The surface covered by the binder, on a MarR family transcriptional regulator from Vibrio, was a largely hydrophobic patch with polar edges, formed by several helices, their loops and the C-terminal tail. All structures and outcomes described here were computed, and none was tested experimentally.

Target sequence: MAMNLYHELVRGRIYEGKHFGLNADDISQRTGLSIHVAIALIHRLIDNELVEKYGFKDDVSYRAANIPSHLDKTSAPMSIFQYVNRSIGRVDFKDLA

Starting binder, of 92 residues: SRKAKRKLKRRIRAFKKLLKKAIKIVKENRNDKKKILKKVEKELKKFLKKNGLPPDNKLVRQIRNLVKNKSPDEIIFLLRILIFMAEFALAQ

Here is the predicted structure of the unmutated complex.
Amino acid sequence: MAMNLYHELVRGRIYEGKHFGLNADDISQRTGLSIHVAIALIHRLIDNELVEKYGFKDDVSYRAANIPSHLDKTSAPMSIFQYVNRSIGRVDFKDLA
Amino acid sequence: SRKAKRKLKRRIRAFKKLLKKAIKIVKENRNDKKKILKKVEKELKKFLKKNGLPPDNKLVRQIRNLVKNKSPDEIIFLLRILIFMAEFALAQ
């Protein structure tokens, strides 16, 4: 659910360009999350420097940030999960048990 | 068990802190891959010892390989995604 939110922003950046962004209402509508949950997840993504706030005052949108440039240049549409799995393997936090 | 779940969550929080330290190390040493490897390895060993984890822990091995094989910008990006994923594991 939260990774679906991040995936939507990354997908929009790939298809529409670096200026692609969604406001909180757009994110809520696309993800099915309440606006309060969507805002909380957006703030976590901003704290992780994966998303940045763009715009001014009442016209604020959110967009994917800090994507390595060579990922975009392959033109191979790949989910973030597929990229992580190819790069470092399957991630399972139960391995810390 | 609830005790085992709390212990796992504590280790995930410690792992998240390790990932943040690794990002800082990469940012501070972008032009010196040998220094990145040395400093991150020190933190990985400290994390394993502090949390009573075996030296061949799979997640730590995956971090070690990621740092070895990727560019600084890729390392930082992947570590940010791992931190985000860890936050969701903690919310469960």
């Amino acid at each position: 659910m939260a990774m679906n939110l991040y995936h939507e922003l990354v997908r929009g950046r790939i298809y529409e360009g670096k200026h692609f962004g969604l406001n909180a209402d757009d994110i809520s509508q696309r993800t099915g999350l309440s606006i309060h949950v969507a805002i909380a997840l957006i703030h976590r993504l901003i704290d992780n420097e994966l998303v940045e706030k763009y715009g001014f005052k009442d016209d604020v949108s959110y967009r994917a940030a800090n994507i390595p440039s060579h990922l975009d240049k392959t033109s191979a549409p790949m989910s973030i999960f597929q990229y992580v799995n190819r790069s470092i393997g399957r991630v399972d936090f139960k391995d810390l048990a | 068990s609830r005790k085992a779940k709390r212990k796992l969550k504590r280790r995930i929080r410690a792992f998240k802190k390790l990932l943040k330290k690794a990002i800082k190390i990469v940012k501070e040493n972008r032009n010196d891959k040998k220094k990145i490897l040395k400093k991150v390895e020190k933190e990985l060993k400290k994390f394993l010892k502090k949390n009573g984890l075996p030296p061949d822990n799979k997640l730590v091995r995956q971090i070690r390989n990621l740092v070895k094989n990727k560019s600084p910008d890729e390392i930082i990006f992947l570590l940010r995604i791992l931190i985000f994923m860890a936050e969701f594991a903690l919310a469960q």

The binder laid its fourth helix along this patch, while its first and third helices met the target's tail around Phe93 and Leu96. Each mutant was made from, and compared with, the incumbent, the best design up to that point.

The first mutant changed Lys70 to Gln and Met85 to Glu, and predicted binding rose. In the loop before the fourth helix, residue 70 moved its hydrogen bond from target Ser87 to Tyr83. Glu85 still lay against target Phe93 but lost Val91. Either change could have been responsible, and both were carried forward.

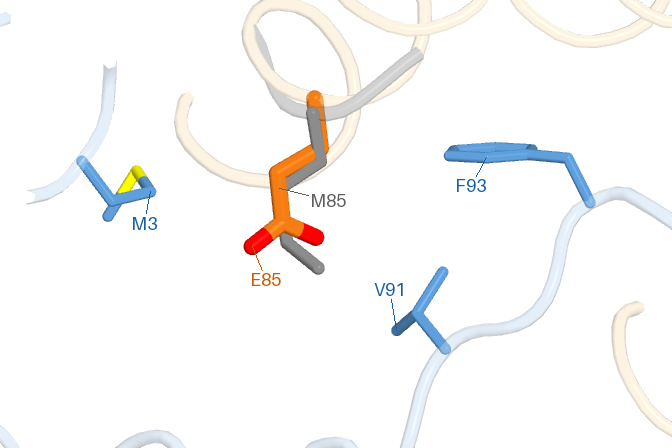
Met85 to Glu beside target Met3, Val91 and Phe93, with the old side chain gray, the new one orange and target residues blue. Here and below, any dashes link polar atoms that lie close in one sampled model; a bond that most other predictions lack is treated as absent in the text.

With Glu28 to Lys, Gln62 to Lys, Ile83 to Ser and Phe88 to Ile, the binder was predicted to outbind the incumbent. Ser83 replaced a nonpolar contact with a hydrogen bond to target Asn48, plausibly a better match for an amide. Lys62 kept the bonds to the backbone of target Ile88 and Arg90, residue 88 stayed against target Ala2, and residue 28 made no lasting contact. All four changes entered the incumbent.

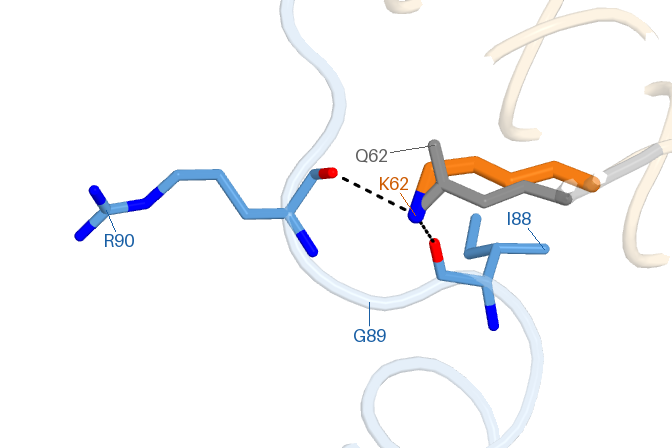
Gln62 to Lys, with target Ile88, Gly89 and Arg90.

When Gln70 was changed to Lys and Ile88 to Leu, the modelled binder was about as tight a partner as before. Lys70 returned to target Ser87, and Leu88 still touched target Ala2, suggesting some latitude at both positions. The incumbent was retained.

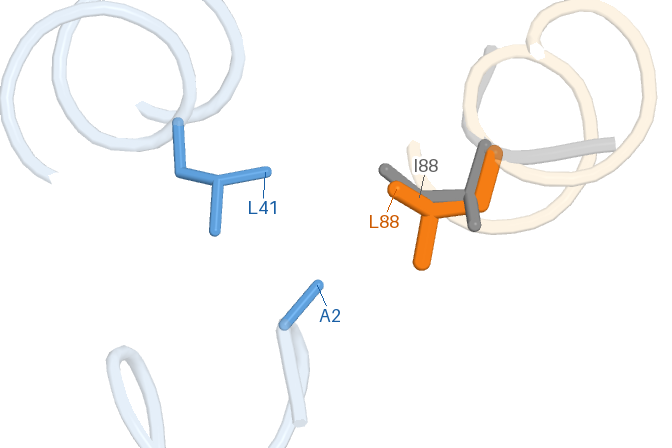
Ile88 to Leu, with target Ala2 and Leu41.

Changing Glu87 to Lys and Ile88 to Val weakened predicted affinity. Lys87 formed a salt bridge with target Asp47, but gave up the hydrogen bond to Asn48 and lay against the similarly charged Arg44, perhaps a poor exchange. The smaller Val88 still reached target Ala2.

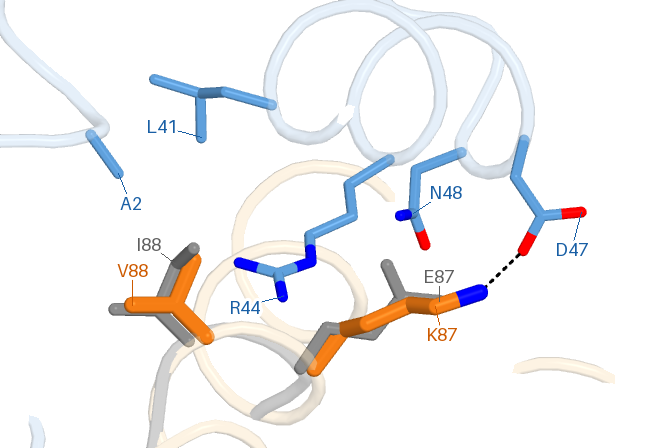
Glu87 to Lys and Ile88 to Val, with target Ala2, Arg44, Asp47 and Asn48.

The next mutant combined Leu59 to Trp, Leu66 to Gln, Arg80 to Lys and Ala89 to Leu, and computed binding dropped sharply. In the third helix, Trp59 spread onto target Val91 and Asp92, and Gln66 bonded to the backbone of target Ser87. Leu89 stayed on target Phe93, while Lys80 lost target Asn66. Binder Leu53 also lost target Leu96, so the added bulk may have disturbed the seating of the tail.

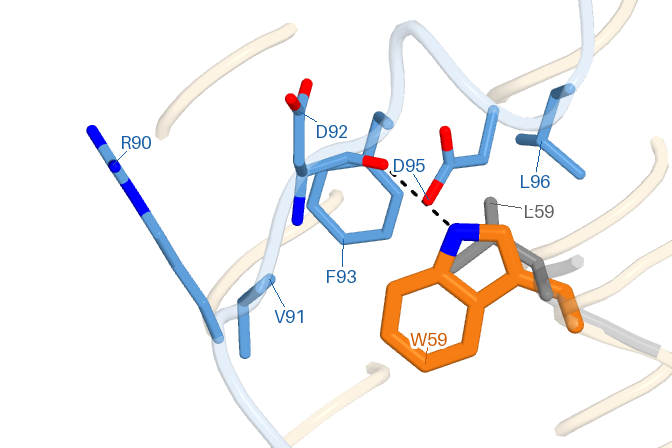
Leu59 to Trp, with target Val91, Asp92, Phe93, Asp95 and Leu96.

With Gln70 to Glu, Ile81 to Leu, Ser83 to Leu and Ile88 to Arg, the binder was expected to fall far short of the incumbent. Glu70 and Arg88 kept their predecessors' partners, and Leu81 additionally reached target Tyr6. Leu83 could not hydrogen-bond to target Asn48, a possible cost, though the contacts hardly explained so large a fall.

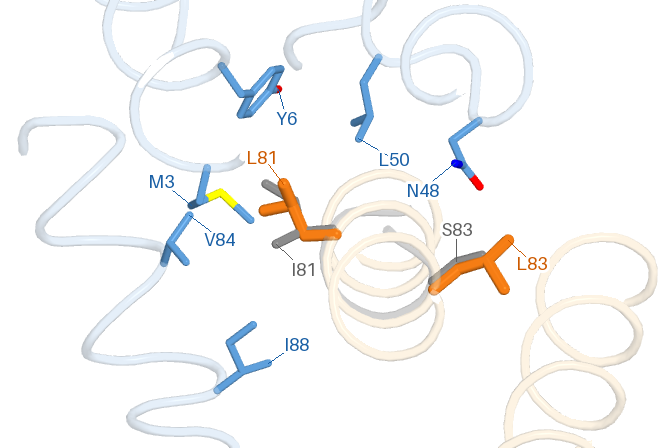
Ile81 to Leu and Ser83 to Leu, with target Tyr6, Asn48, Leu50 and Val84.

Changing Ala22 to Val and Glu85 to Met made the binder a looser partner in the prediction. Residue 22 had no stable contact in either form. Met85 added target Val84 and Val91 to its contact with Phe93, but binder Lys27 lost its salt bridge to target Glu49, and Lys62 lost a backbone bond. More hydrophobic contact at position 85 thus brought no evident advantage.

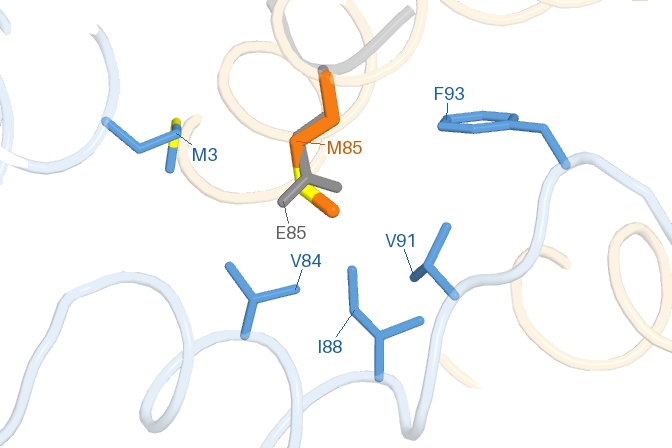
Glu85 to Met, with target Val84, Val91 and Phe93.

Together, Leu59 to Lys, Gln70 to Glu, Glu85 to Gln and Glu87 to Arg greatly weakened modelled affinity. Lys59 gained a salt bridge to target Asp95 but left Leu96. Glu70 held target Tyr83, and Gln85 moved from target Phe93 to Val91. Arg87 abandoned target Asn48 and brought its positive charge close to Arg44. Lost hydrophobic packing and repulsion could both have contributed.

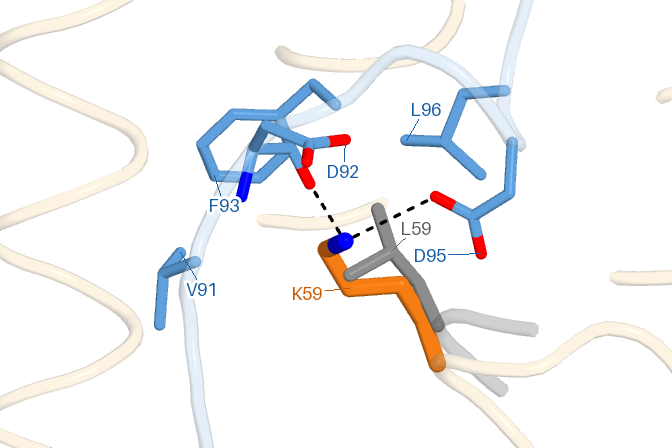
Leu59 to Lys, with target Asp92, Phe93, Asp95 and Leu96.

Glu74 to Leu was tried with Ser83 to Tyr, and predicted binding fell. Early in the fourth helix, Leu74 exchanged a hydrogen bond to target His70 for packing against Pro68 and Leu71. Binder Tyr83 touched target Asn48 without bonding to it. Both polar partners may have been better served by the previous residues.

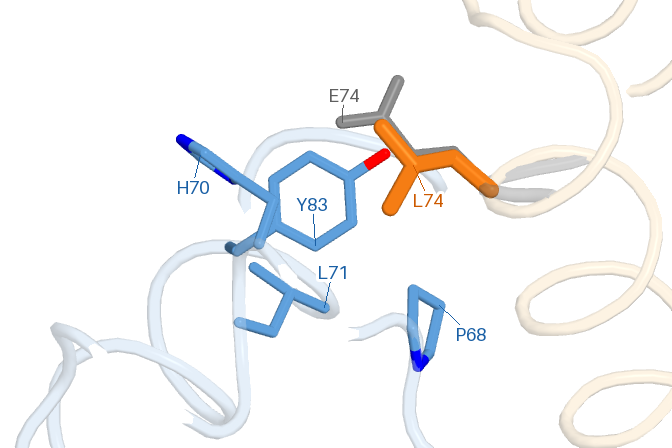
Glu74 to Leu, with target Pro68, His70, Leu71 and Tyr83.

With Lys62 to Gln and Arg80 to Lys, the binder was predicted to underperform the incumbent. Gln62 preserved both bonds to the target backbone. Lys80 kept the salt bridge to target Glu49 but lost Leu50 and Asn66, suggesting that arginine's broad, flat end offered something beyond charge.

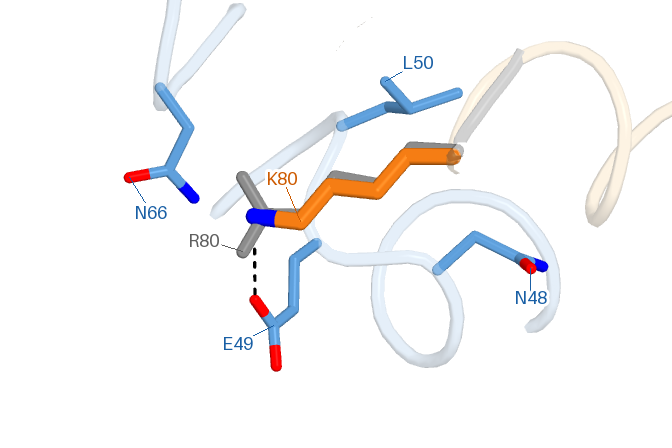
Arg80 to Lys, with target Glu49, Leu50 and Asn66.

Once Ala86 was changed to Ser and Glu87 to Lys, the target had a looser predicted partner. Ser86 remained on target Phe93, putting a hydroxyl beside an aromatic ring. Lys87 again traded target Asn48 for Asp47 and Arg44, and its recurrence in a weaker mutant supported glutamate here without isolating the effect.

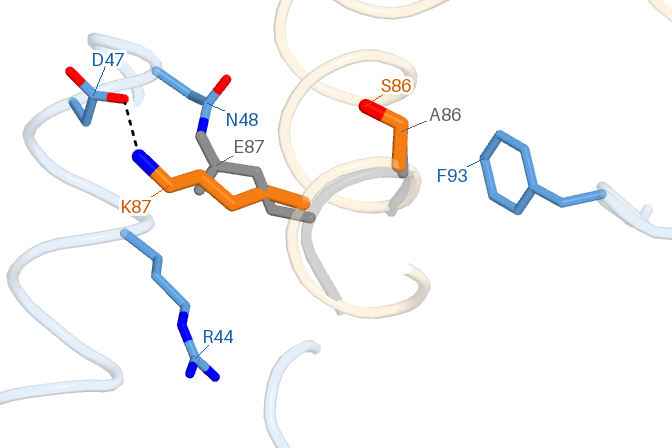
Glu87 to Lys and Ala86 to Ser, with target Arg44, Asp47, Asn48 and Phe93.

Changing Leu78 to Phe and Arg80 to Glu severely weakened computed affinity. The binder could no longer be placed reliably, so the new contacts were unknown. Leu78 had fitted among target Tyr83, Val84, Ser87 and Ile88, where a ring might crowd, and Glu80 would presumably repel target Glu49.

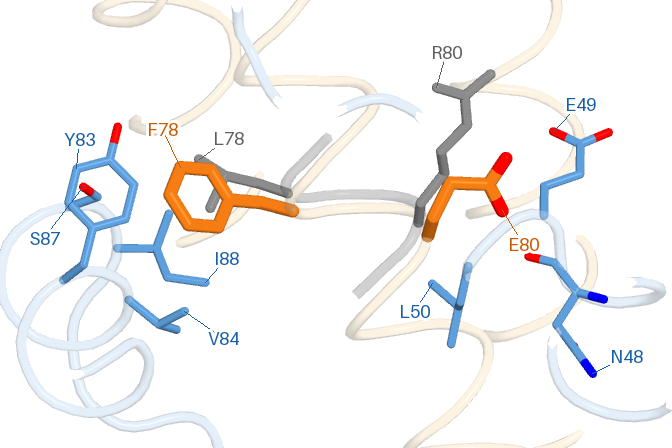
Leu78 to Phe and Arg80 to Glu, with target Glu49, Leu50, Tyr83, Val84, Ser87 and Ile88.

Another mutant carried Leu8 to Met and Ile81 to Phe, and modelled binding declined. In the first helix, Met8 kept target Ala97 but lost Leu96. Phe81 reached target Met3 and Tyr6 at the expense of Leu50. Both new residues were hydrophobic, so shape was the likelier difficulty.

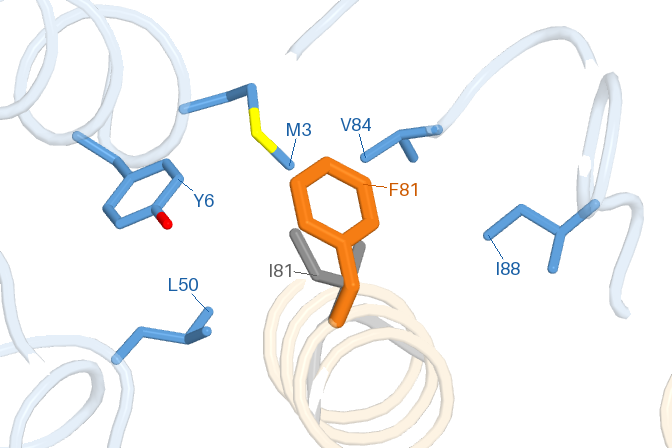
Ile81 to Phe, with target Met3, Tyr6, Leu50 and Val84.

With Arg80 to Leu and Ile81 to Ala, the binder was expected to bind far less well than the incumbent. Leu80 forfeited the salt bridge to target Glu49 and the contact with Leu50. Ala81 only grazed target Leu50 and lost Val84, probably leaving a hollow in the middle of the interface.

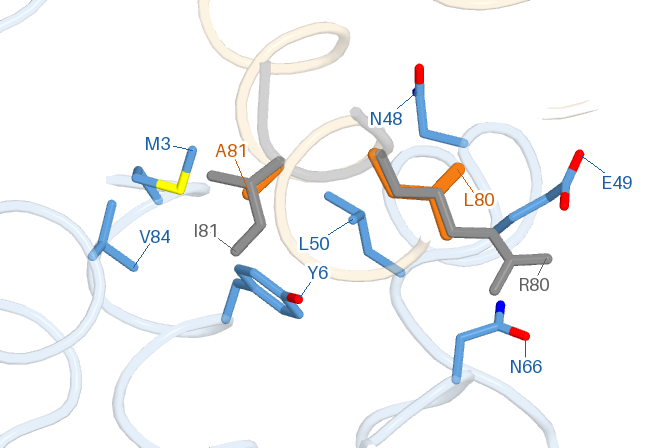
Arg80 to Leu and Ile81 to Ala, with target Glu49, Leu50, Asn66 and Val84.

When Leu8 was changed to Glu, Gln70 to Asp, Leu82 to Glu and Glu85 to Asp, the binder became a looser partner in the model. Asp70 and Asp85 still met target Tyr83 and Phe93, respectively. Glu8 lost target Leu96 and Glu82 lost target Val91, consistent with carboxylates being ill suited to these nonpolar sites.

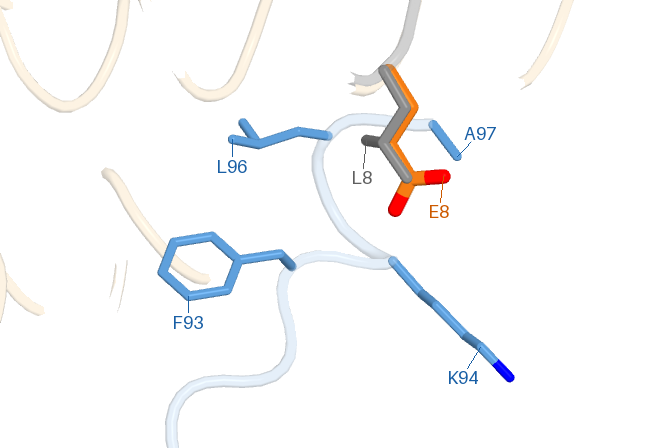
Leu8 to Glu, with target Leu96 and Ala97.

Changing Glu41 to Gln and Glu85 to Ser left predicted affinity essentially as it was. Residue 41, in the second helix, made no persistent contact, and Ser85 still touched target Phe93. Position 85 therefore seemed to need neither a charge nor a long side chain. The incumbent stood.

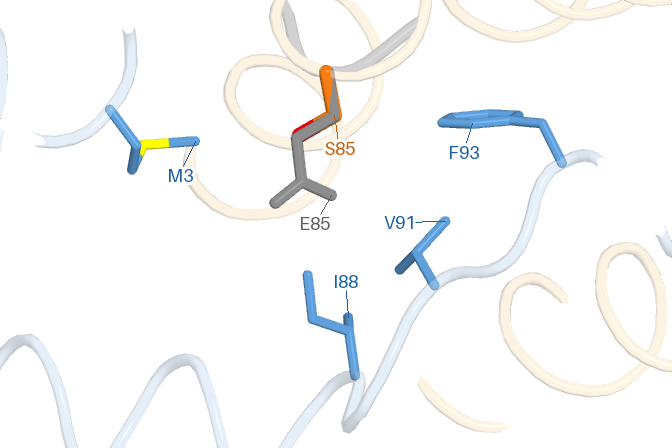
Glu85 to Ser, with target Val91 and Phe93.

Asp73 to Asn, Leu78 to Arg, Glu85 to Ile and Glu87 to Phe were tried together, and computed binding fell steeply. Asn73 lost a marginal contact with target Pro68, and Ile85 stayed on target Phe93. Arg78 kept only target Ser87 of leucine's four partners, while Phe87 lay on target Arg44 with no bond to Asn48. A charge in the hydrophobic site of Leu78 was a plausible major cost.

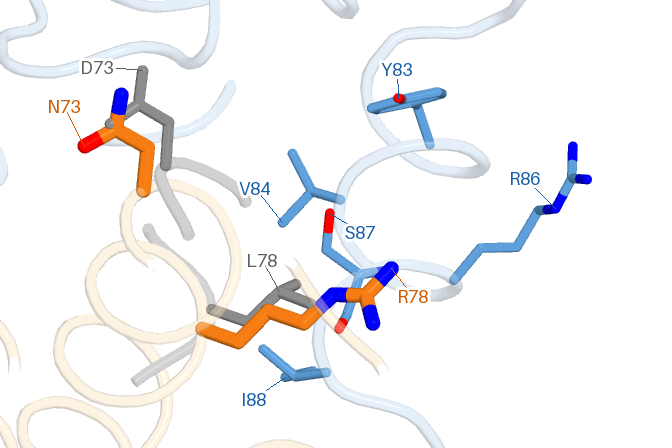
Leu78 to Arg and Asp73 to Asn, with target Tyr83, Val84, Ser87 and Ile88.

The best design was therefore the second mutant, carrying Lys28, Lys62, Gln70, Ser83, Glu85 and Ile88. It had a confidently modelled interface and was predicted to bind better than the starting binder.

Final sequence: SRKAKRKLKRRIRAFKKLLKKAIKIVKKNRNDKKKILKKVEKELKKFLKKNGLPPDNKLVRKIRNLVKNQSPDEIIFLLRILSFEAEIALAQ

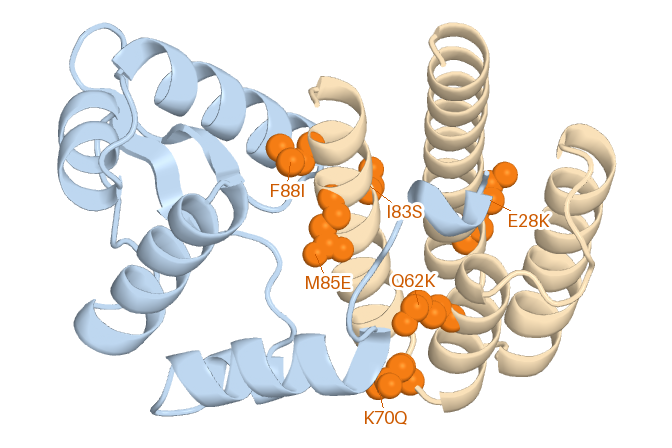
The final complex, with the target pale blue, the binder pale orange and side chains differing from the start as orange spheres.

Although every mutant combined changes, leaving individual effects inferred, the predictions favored a closely fitted hydrophobic centre. Binder Leu78, Ile81 and Leu82 covered target Leu50, Val84, Ile88 and Val91, flanked by binder Phe77 and Phe84, which were never varied. Binder Leu8 and Leu59 held the tail at target Leu96. Mutants with charged, bulkier or much smaller residues at these leucine and isoleucine positions all fared worse.

At the edges, the predictions favored specific polar pairs: binder Arg80 with target Glu49, binder Ser83 and Glu87 with target Asn48, and binder Glu74 with target His70. They disfavored replacing Arg80, even with lysine, and placing a positive charge at position 87 beside target Arg44. There was more freedom at position 70 (glutamine or lysine), position 85 (glutamate or serine) and position 88 (isoleucine or leucine).